Engineer: The target is a minor tail protein, or possibly one domain of it.

Target sequence: MTFTHYSEPAPVVSDGNRKVVASLGEVAGLELAYLAVESPEGAGQIVLTIPELRSVSTALQELDPEWKPSTGGYHLYRVAVSSYPEGALIFYADDDGEEFGYPNPDWEPEGWDPDPGYIEQYGGRRFYWPSTRREYKSLSSAKSRAKLIESYGATAVVERSSRITWPGDGQ

Starting minibinder: QYLPIPDFPSLEDVKEFAEKLEEIEDEEEFERRFKYYMKERPNLTREQFDLMMKFLEEMKRKFREKRNQ

This is the structural model for those sequences.
């Protein structure tokens, strides 16, 4: 099985004779972290699960007597829908005859049967796609939202913001 | 278990956004913004959807008239 990088491996260390790169990717749909090292003493690479990555990161931080939590800033996560299921779009042709699909306001998943709490909250039985405008502090919360969206037949991806900092961070 | 609150506008919000799109003079930019708006709002009501699609037709007519002058 071959590791597929989601993006080009990013340099973590690049210093004369030493290089460390990292990326996220997958093997057969399983999300994994890739880490590769090159130095005068040799080269190596390893693929880690996300829990293993966290364990390694924690262990390394504990070895650093000068380590501080965060260099300032944080990330936010959000969900984006990449495709809607069959029948959930209404297609219209533009002047060039090219079709574009718009979300169908009357669509619902097969077997849609919301519980009483849903009906009370939304005032009826109408299906609503879960919101993608919410920003999450944790990757796992965004993934749970993505799984919920996918349970209705869409495909979804989790996006991570660049690092967010405020004035005064990094003093 | 409740679904997160859906992200949908009021009818007035839809009308206000259409008014802002009407200010766009470039047809390609208008179509790009219109498509993005509709894609990001899967929960429009039938009334809101029909309003936006009628608005699209009107704007396309206006752009065609300008091209034919």
């Amino acid at each position: 099985m071959t590791f597929t990088h989601y993006s080009e491996p990013a340099p973590v260390v690049s210093d004369g004779n030493r290089k460390v790169v990292a990326s996220l990717g997958e093997v057969a749909g399983l999300e994994l972290a890739y880490l590769a090292v090159e130095s005068p003493e040799g080269a190596g690479q390893i693929v880690l699960t996300i829990p293993e990555l966290r364990s390694v990161s924690t262990a390394l931080q504990e070895l650093d007597p000068e380590w501080k939590p965060s260099t300032g800033g944080y990330h936010l996560y959000r969900v984006a829908v990449s495709s809607y299921p069959e029948g959930a779009l209404i297609f219209y042709a533009d002047d060039d005859g090219e079709e574009f699909g718009y979300p169908n306001p009357d669509w619902e998943p097969e077997g849609w049967d919301p519980d009483p709490g849903y009906i009370e909250q939304y005032g009826g039985r109408r299906f609503y796609w879960p919101s993608t405008r919410r920003e999450y502090k944790s990757l796992s919360s965004a993934k749970s939202r993505a799984k919920l969206i996918e349970s209705y037949g869409a495909t979804a991806v989790v996006e991570r913001s660049s690092r967010i900092t405020w004035p005064g961070d990094g003093q | 278990q409740y679904l997160p609150i859906p992200d949908f506008p009021s009818l007035e919000d839809v009308k206000e956004f259409a008014e802002k799109l009407e200010e766009i003079e470039d047809e390609e930019e208008f179509e790009r913004r219109f498509k993005y708006y509709m894609k990001e709002r899967p929960n429009l009501t039938r009334e809101q959807f029909d309003l936006m699609m009628k608005f699209l037709e009107e704007m396309k007519r206006k752009f065609r008239e300008k091209r034919n002058q």

What is the site like?

Analyst: It spans strands bearing Tyr92, Phe100 and Tyr102, a helix bearing Tyr122, and loops with aromatic and charged residues. Residues numbered up to 69 here are the binder's; higher ones are the target's. All structures and binding outcomes come from computed interfaces, not measurements.

Engineer: What does leucine in place of Glu31, in helix 2, do?

Analyst: The predicted effect is strongly negative, so the starting design remains the parent sequence. Glu31 has no stable target contact, yet the variant cannot be placed reliably. The contacts don't explain why.

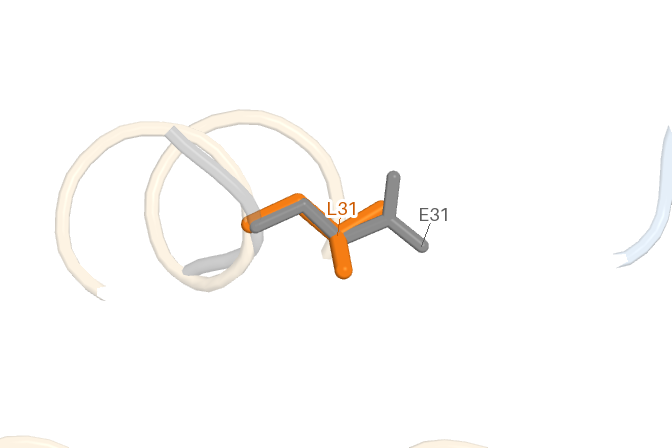
Leucine in place of Glu31, overlaid on the parent's pose, with old side chains gray, new ones orange and target residues, when near enough to draw, blue. Each close-up shows one of several predicted models, with close polar atoms joined by dashes; the description keeps to bonds found in a majority of the models.

Engineer: And methionine in place of Gln48, in helix 3?

Analyst: The predicted effect is positive, and this becomes the parent sequence. Neither residue holds a target contact. Binder Asp7 gains a hydrogen bond to target Ser131, so any benefit is probably indirect.

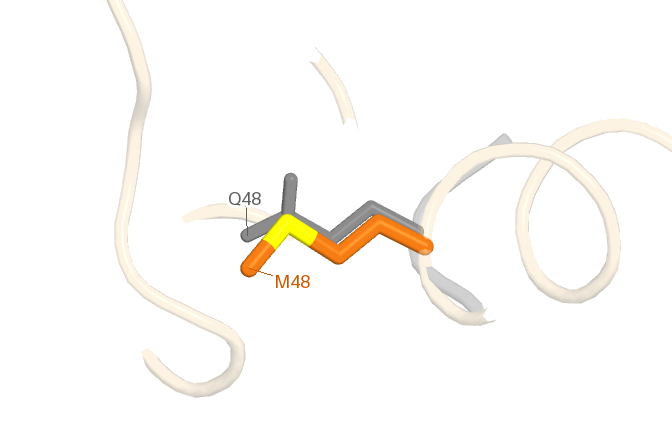
Methionine in place of Gln48, with no target residue nearby.

Engineer: Isoleucine in place of Phe8, in the opening loop?

Analyst: The predicted effect is neutral, and the parent stays. Both side chains rest against target Tyr128, suggesting that this contact needs no aromatic ring.

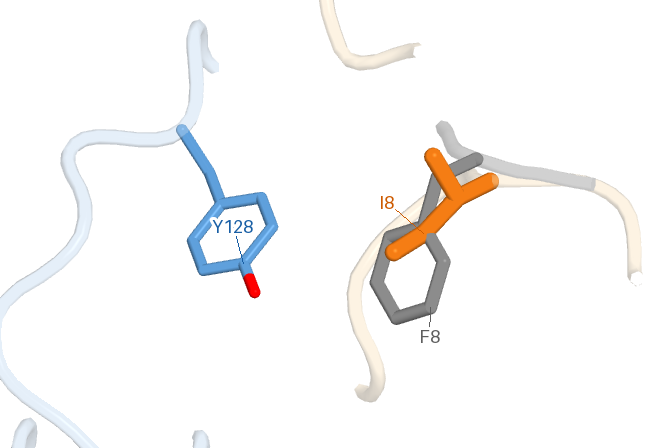
Isoleucine in place of Phe8, beside target Tyr128.

Engineer: What about proline in place of Leu3, lysine in place of Asp7, glutamine in place of Lys20 and isoleucine in place of Arg41?

Analyst: Their predicted effect is very negative, so they are dropped. No dependable pose emerges. Asp7 lies against target Ser131 and Arg133, where lysine might be repelled by the arginine, but no edit is isolated.

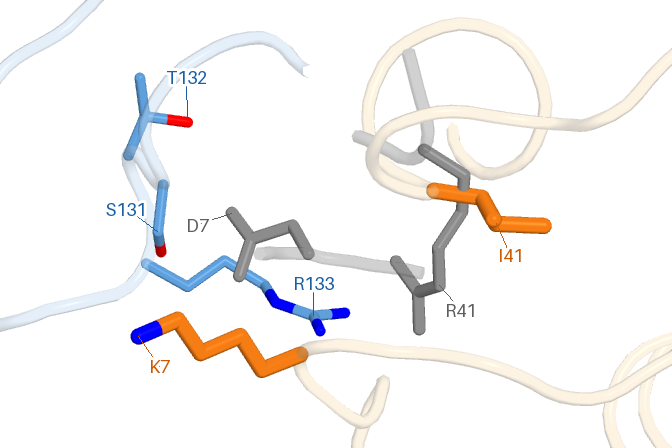
Lysine in place of Asp7 and isoleucine in place of Arg41, overlaid near target Ser131, Thr132 and Arg133.

Engineer: Tryptophan in place of Pro4, with valine in place of Lys39?

Analyst: The pair has a positive predicted effect and joins the parent sequence. Pro4 only grazes the target, whereas tryptophan's broad ring lies against Tyr118, Tyr122 and Leu148. Lys39 also makes little contact, while valine meets target Phe100 and its backbone hydrogen-bonds to Tyr84. Both plausibly bury more nonpolar surface, though their shares are unknown.

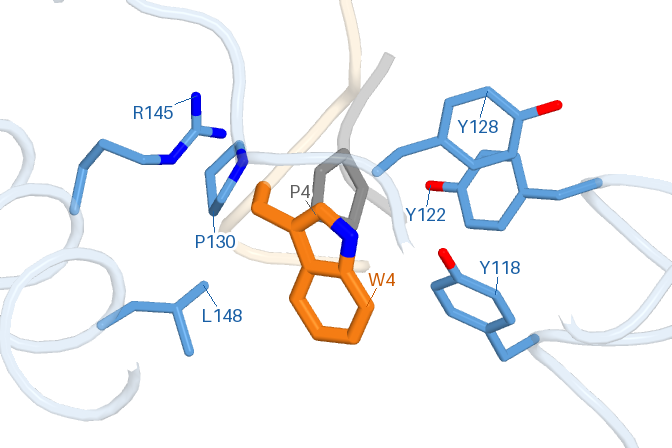
Tryptophan in place of Pro4, among target Tyr118, Tyr122 and Leu148.

Engineer: In helix 3, valine in place of Met53 and asparagine in place of Lys60?

Analyst: The predicted effect is sharply negative; neither is kept. In the parent, Met53 reaches target Tyr92 and Tyr102, and Lys60 forms a salt bridge with Asp94. The variant has no credible pose, perhaps because shorter side chains forfeit that reach and charge.

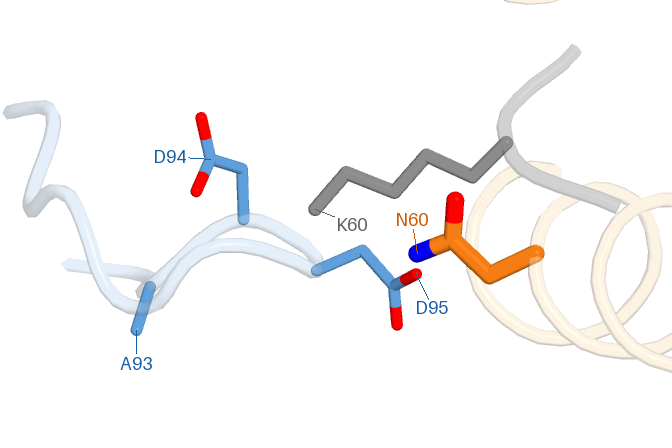
Asparagine in place of Lys60, near target Ala93, Asp94 and Asp95.

Engineer: Take proline in place of Trp4, leucine in place of Phe8, proline in place of Val39 and isoleucine in place of Pro42.

Analyst: A large negative effect is predicted, leaving the parent unchanged. The pose becomes uncertain. All four original residues touch target aromatics, with Pro42 nestled against Tyr84, Pro103 and Trp129. Proline at 39 might also distort helix 2.

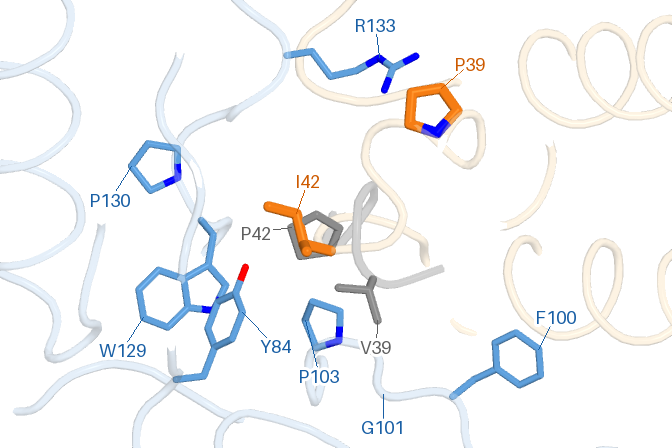
Isoleucine in place of Pro42 and proline in place of Val39, near target Tyr84, Phe100 and Trp129.

Engineer: Glutamate in place of Tyr2, aspartate in place of Glu40, and alanine in place of both Pro42 and Leu44?

Analyst: The predicted effect is heavily negative, so the set is discarded. The model finds no convincing placement. Tyr2 and Glu40 have little target contact, but Pro42 is well packed and Leu44's backbone bonds to target Arg126. Alanines may loosen their loop.

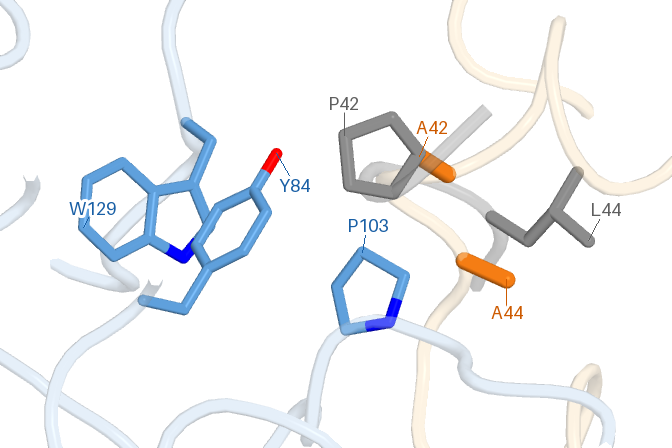
Alanine in place of Pro42 and Leu44, near target Tyr84, Pro103 and Trp129.

Engineer: How about leucine in place of Phe8, glutamine in place of Arg41, isoleucine in place of Pro42 and methionine in place of Leu51?

Analyst: Together they have a strongly negative predicted effect and are set aside. Ile42 keeps proline's partners, Gln41 removes a like charge near target Arg133, and position 51 stays clear of the target. However, positions 4 and 8 lose target Tyr122, and Val39 loses its bond to Tyr84, suggesting a poorer overall fit.

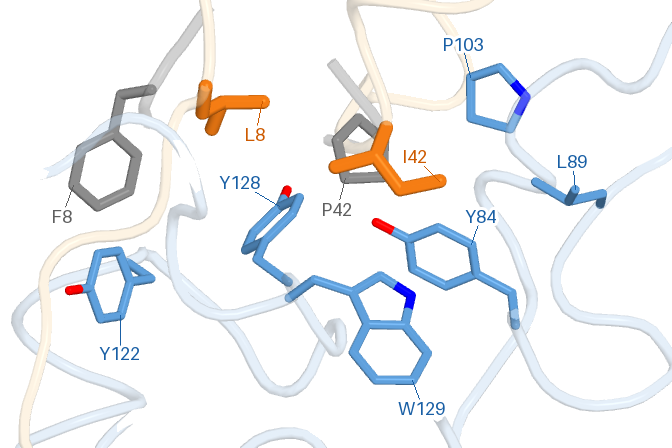
Isoleucine in place of Pro42 and leucine in place of Phe8, with target Tyr84, Tyr128 and Trp129.

Engineer: Proline in place of Asp7, alone?

Analyst: The predicted effect is very negative, and aspartate stays. Proline gives up the contacts with target Ser131 and Arg133. The binder shifts, pulling Trp4 off Tyr118 and Tyr122, so aspartate may help anchor the opening loop.

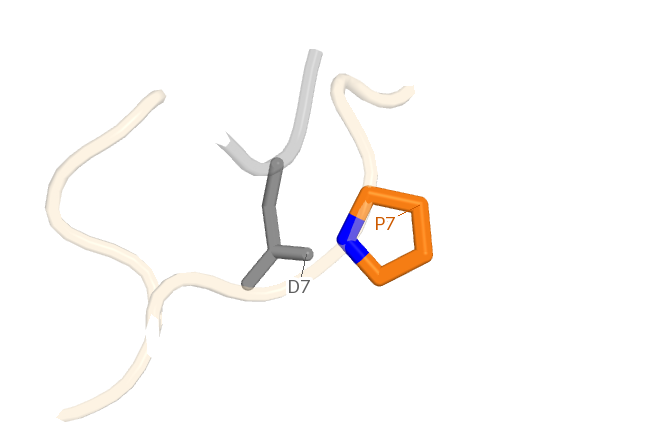
Proline in place of Asp7, with the old binder overlaid on the new pose.

Engineer: Phenylalanine in place of Tyr2, tyrosine in place of Trp4, and leucine in place of both Phe49 and Arg64?

Analyst: The prediction is a large negative effect, so none carries forward. No trustworthy pose remains. Phe49 spans target Ile90, Tyr92, Tyr102 and Pro105, which leucine may cover poorly. Shrinking Trp4 or removing Arg64's salt bridge to Asp95 could also matter.

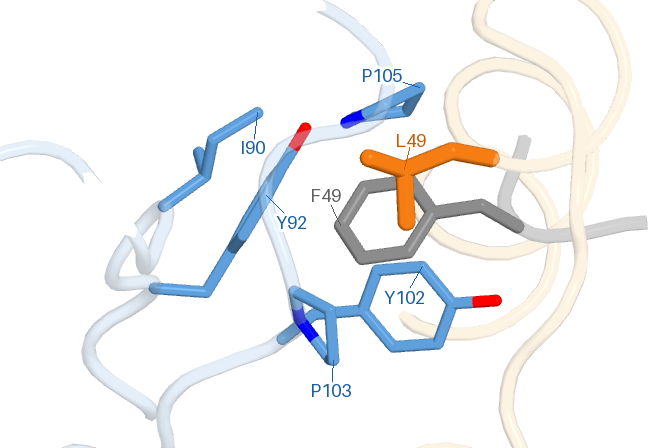
Leucine in place of Phe49, near target Ile90, Tyr92, Tyr102 and Pro105.

Engineer: Tyrosine in place of both Phe34 and Arg64?

Analyst: Their predicted effect is severely negative, and the parent stands. The binder's position is unresolved. Phe34 leans on target Tyr102, where an added hydroxyl may fit badly, and tyrosine cannot reproduce Arg64's charge pairing with Asp95.

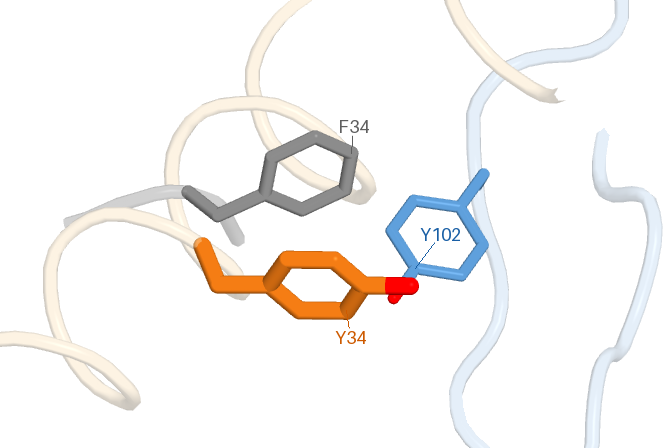
Tyrosine in place of Phe34, overlaid beside target Tyr102.

Engineer: Leucine in place of Lys35, serine in place of Arg41, isoleucine in place of Leu56 and arginine in place of Lys60?

Analyst: The predicted effect is strongly negative; the parent is retained. Both lysines pair with target Asp94. Leu35 cannot, and Arg60 pairs with Asp95 instead. Ser41 gains a backbone bond to Tyr102, while Ile56 loses touch with it. The binder moves and Trp4 leaves Tyr118 and Tyr122, which may outweigh the new contacts.

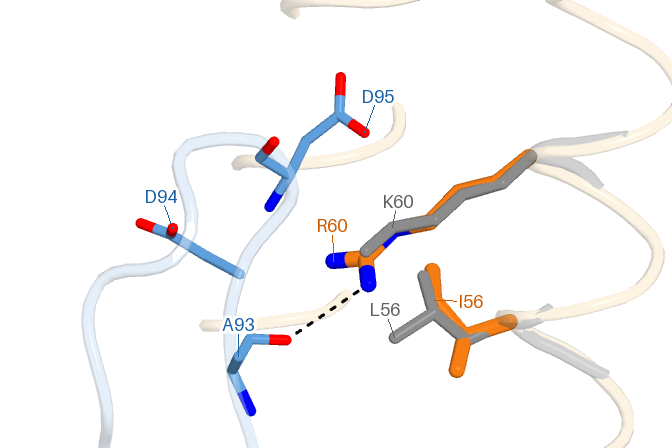
Arginine in place of Lys60 and isoleucine in place of Leu56, with target Asp94 and Asp95 and the old binder overlaid.

Engineer: Histidine in place of Lys35, with methionine in place of Val39?

Analyst: The predicted effect is negative, so both are left out. Histidine hydrogen-bonds to target Tyr102 but lacks lysine's salt bridge to Asp94. Methionine trades valine's Tyr84 and Phe100 contacts for Tyr102. The exchange appears to cost more than it returns.

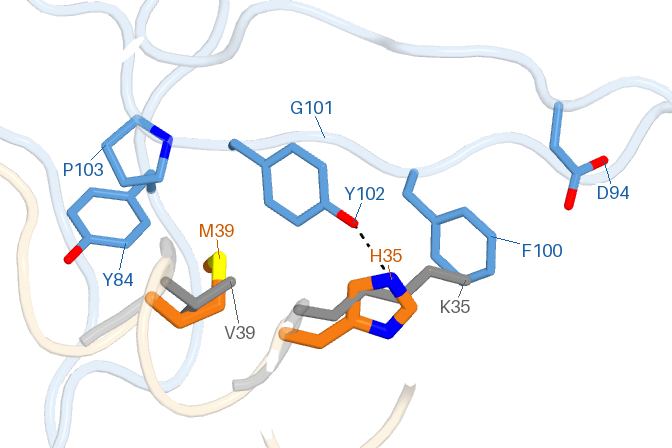
Methionine in place of Val39 and histidine in place of Lys35, near target Tyr84, Asp94, Phe100 and Tyr102.

Engineer: Tyrosine in place of Leu44, in the loop before helix 3?

Analyst: This has a large negative predicted effect, and leucine remains. The backbone bond to target Arg126 disappears, and tyrosine only brushes Pro105. Trp4 and Pro6 also lose target Tyr122. Leucine may shape the loop so that its backbone meets the target.

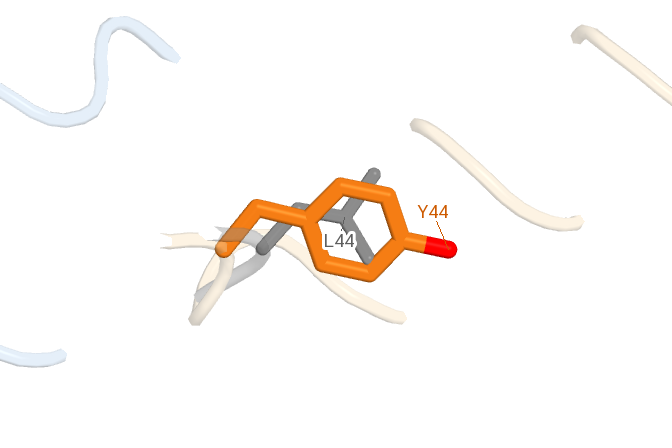
Tyrosine in place of Leu44, with no target residue nearby.

Engineer: Asparagine in place of Val39 and tyrosine in place of Arg46?

Analyst: The predicted effect is deeply negative, so neither is adopted. The pose is unreliable. Arg46 lies along target Pro105 and pairs with Asp106, which uncharged tyrosine cannot match. Polar asparagine may also suit Phe100 less than valine does.

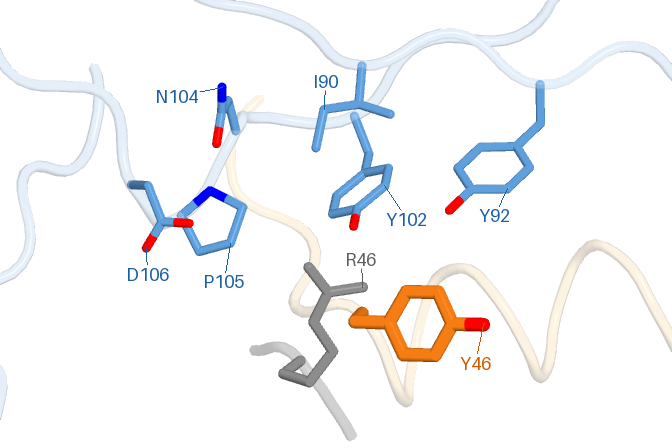
Tyrosine in place of Arg46, near target Asn104, Pro105 and Asp106.

Engineer: Isoleucine in place of Phe8, leucine in place of Glu31, lysine in place of Tyr36 and glutamine in place of Leu56?

Analyst: The predicted effect is positive, and all four enter the parent sequence. Gln56 hydrogen-bonds to target Tyr102, which leucine only skims, and Arg46 gains a bond to Asn104. Leu31 removes a negative charge near target Asp94. Ile8 keeps Tyr128 but loses Tyr122, and position 36 has no lasting target contact. No single edit can take credit: alone in earlier parents, Ile8 is neutral and Leu31 strongly negative, so context seems to matter.

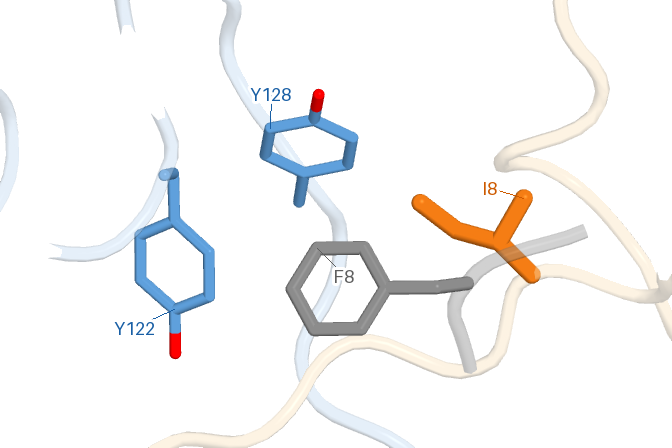
Isoleucine in place of Phe8, with target Tyr122 and Tyr128.

Engineer: Which design comes out best?

Analyst: That last variant, whose confidently modelled interface is predicted to be far better than the starting one: QYLWIPDIPSLEDVKEFAEKLEEIEDEEEFLRRFKKYMVERPNLTREMFDLMMKFQEEMKRKFREKRNQ

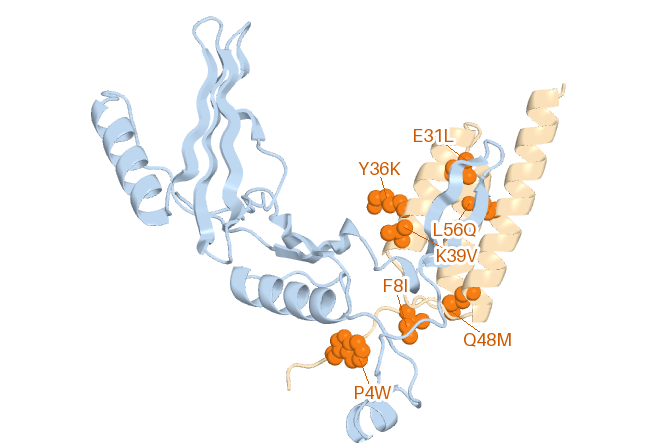
The final complex, with the target pale blue, the binder pale orange and changed side chains as orange spheres.

Engineer: So what does this target want?

Analyst: The predictions favor nonpolar side chains against its aromatics: bulky Trp4 by Tyr118 and Leu148, isoleucine or phenylalanine at 8 by Tyr128, compact Val39 by Phe100, and Phe34, Met38, Phe49 and Met53 around Tyr102, with Gln56 adding a hydrogen bond. They favor a Pro42, Asn43 and Leu44 loop meeting target Trp129 and Arg126. Charges are best kept complementary: Asp7 near target Arg133, Lys35 and Lys60 at Asp94, Arg64 at Asp95, and Arg46 at Asp106.

They disfavor proline at 7 and tyrosine at 44. Shrinking the packed side chains or removing salt bridges also looks unfavorable, though that evidence comes from combined edits.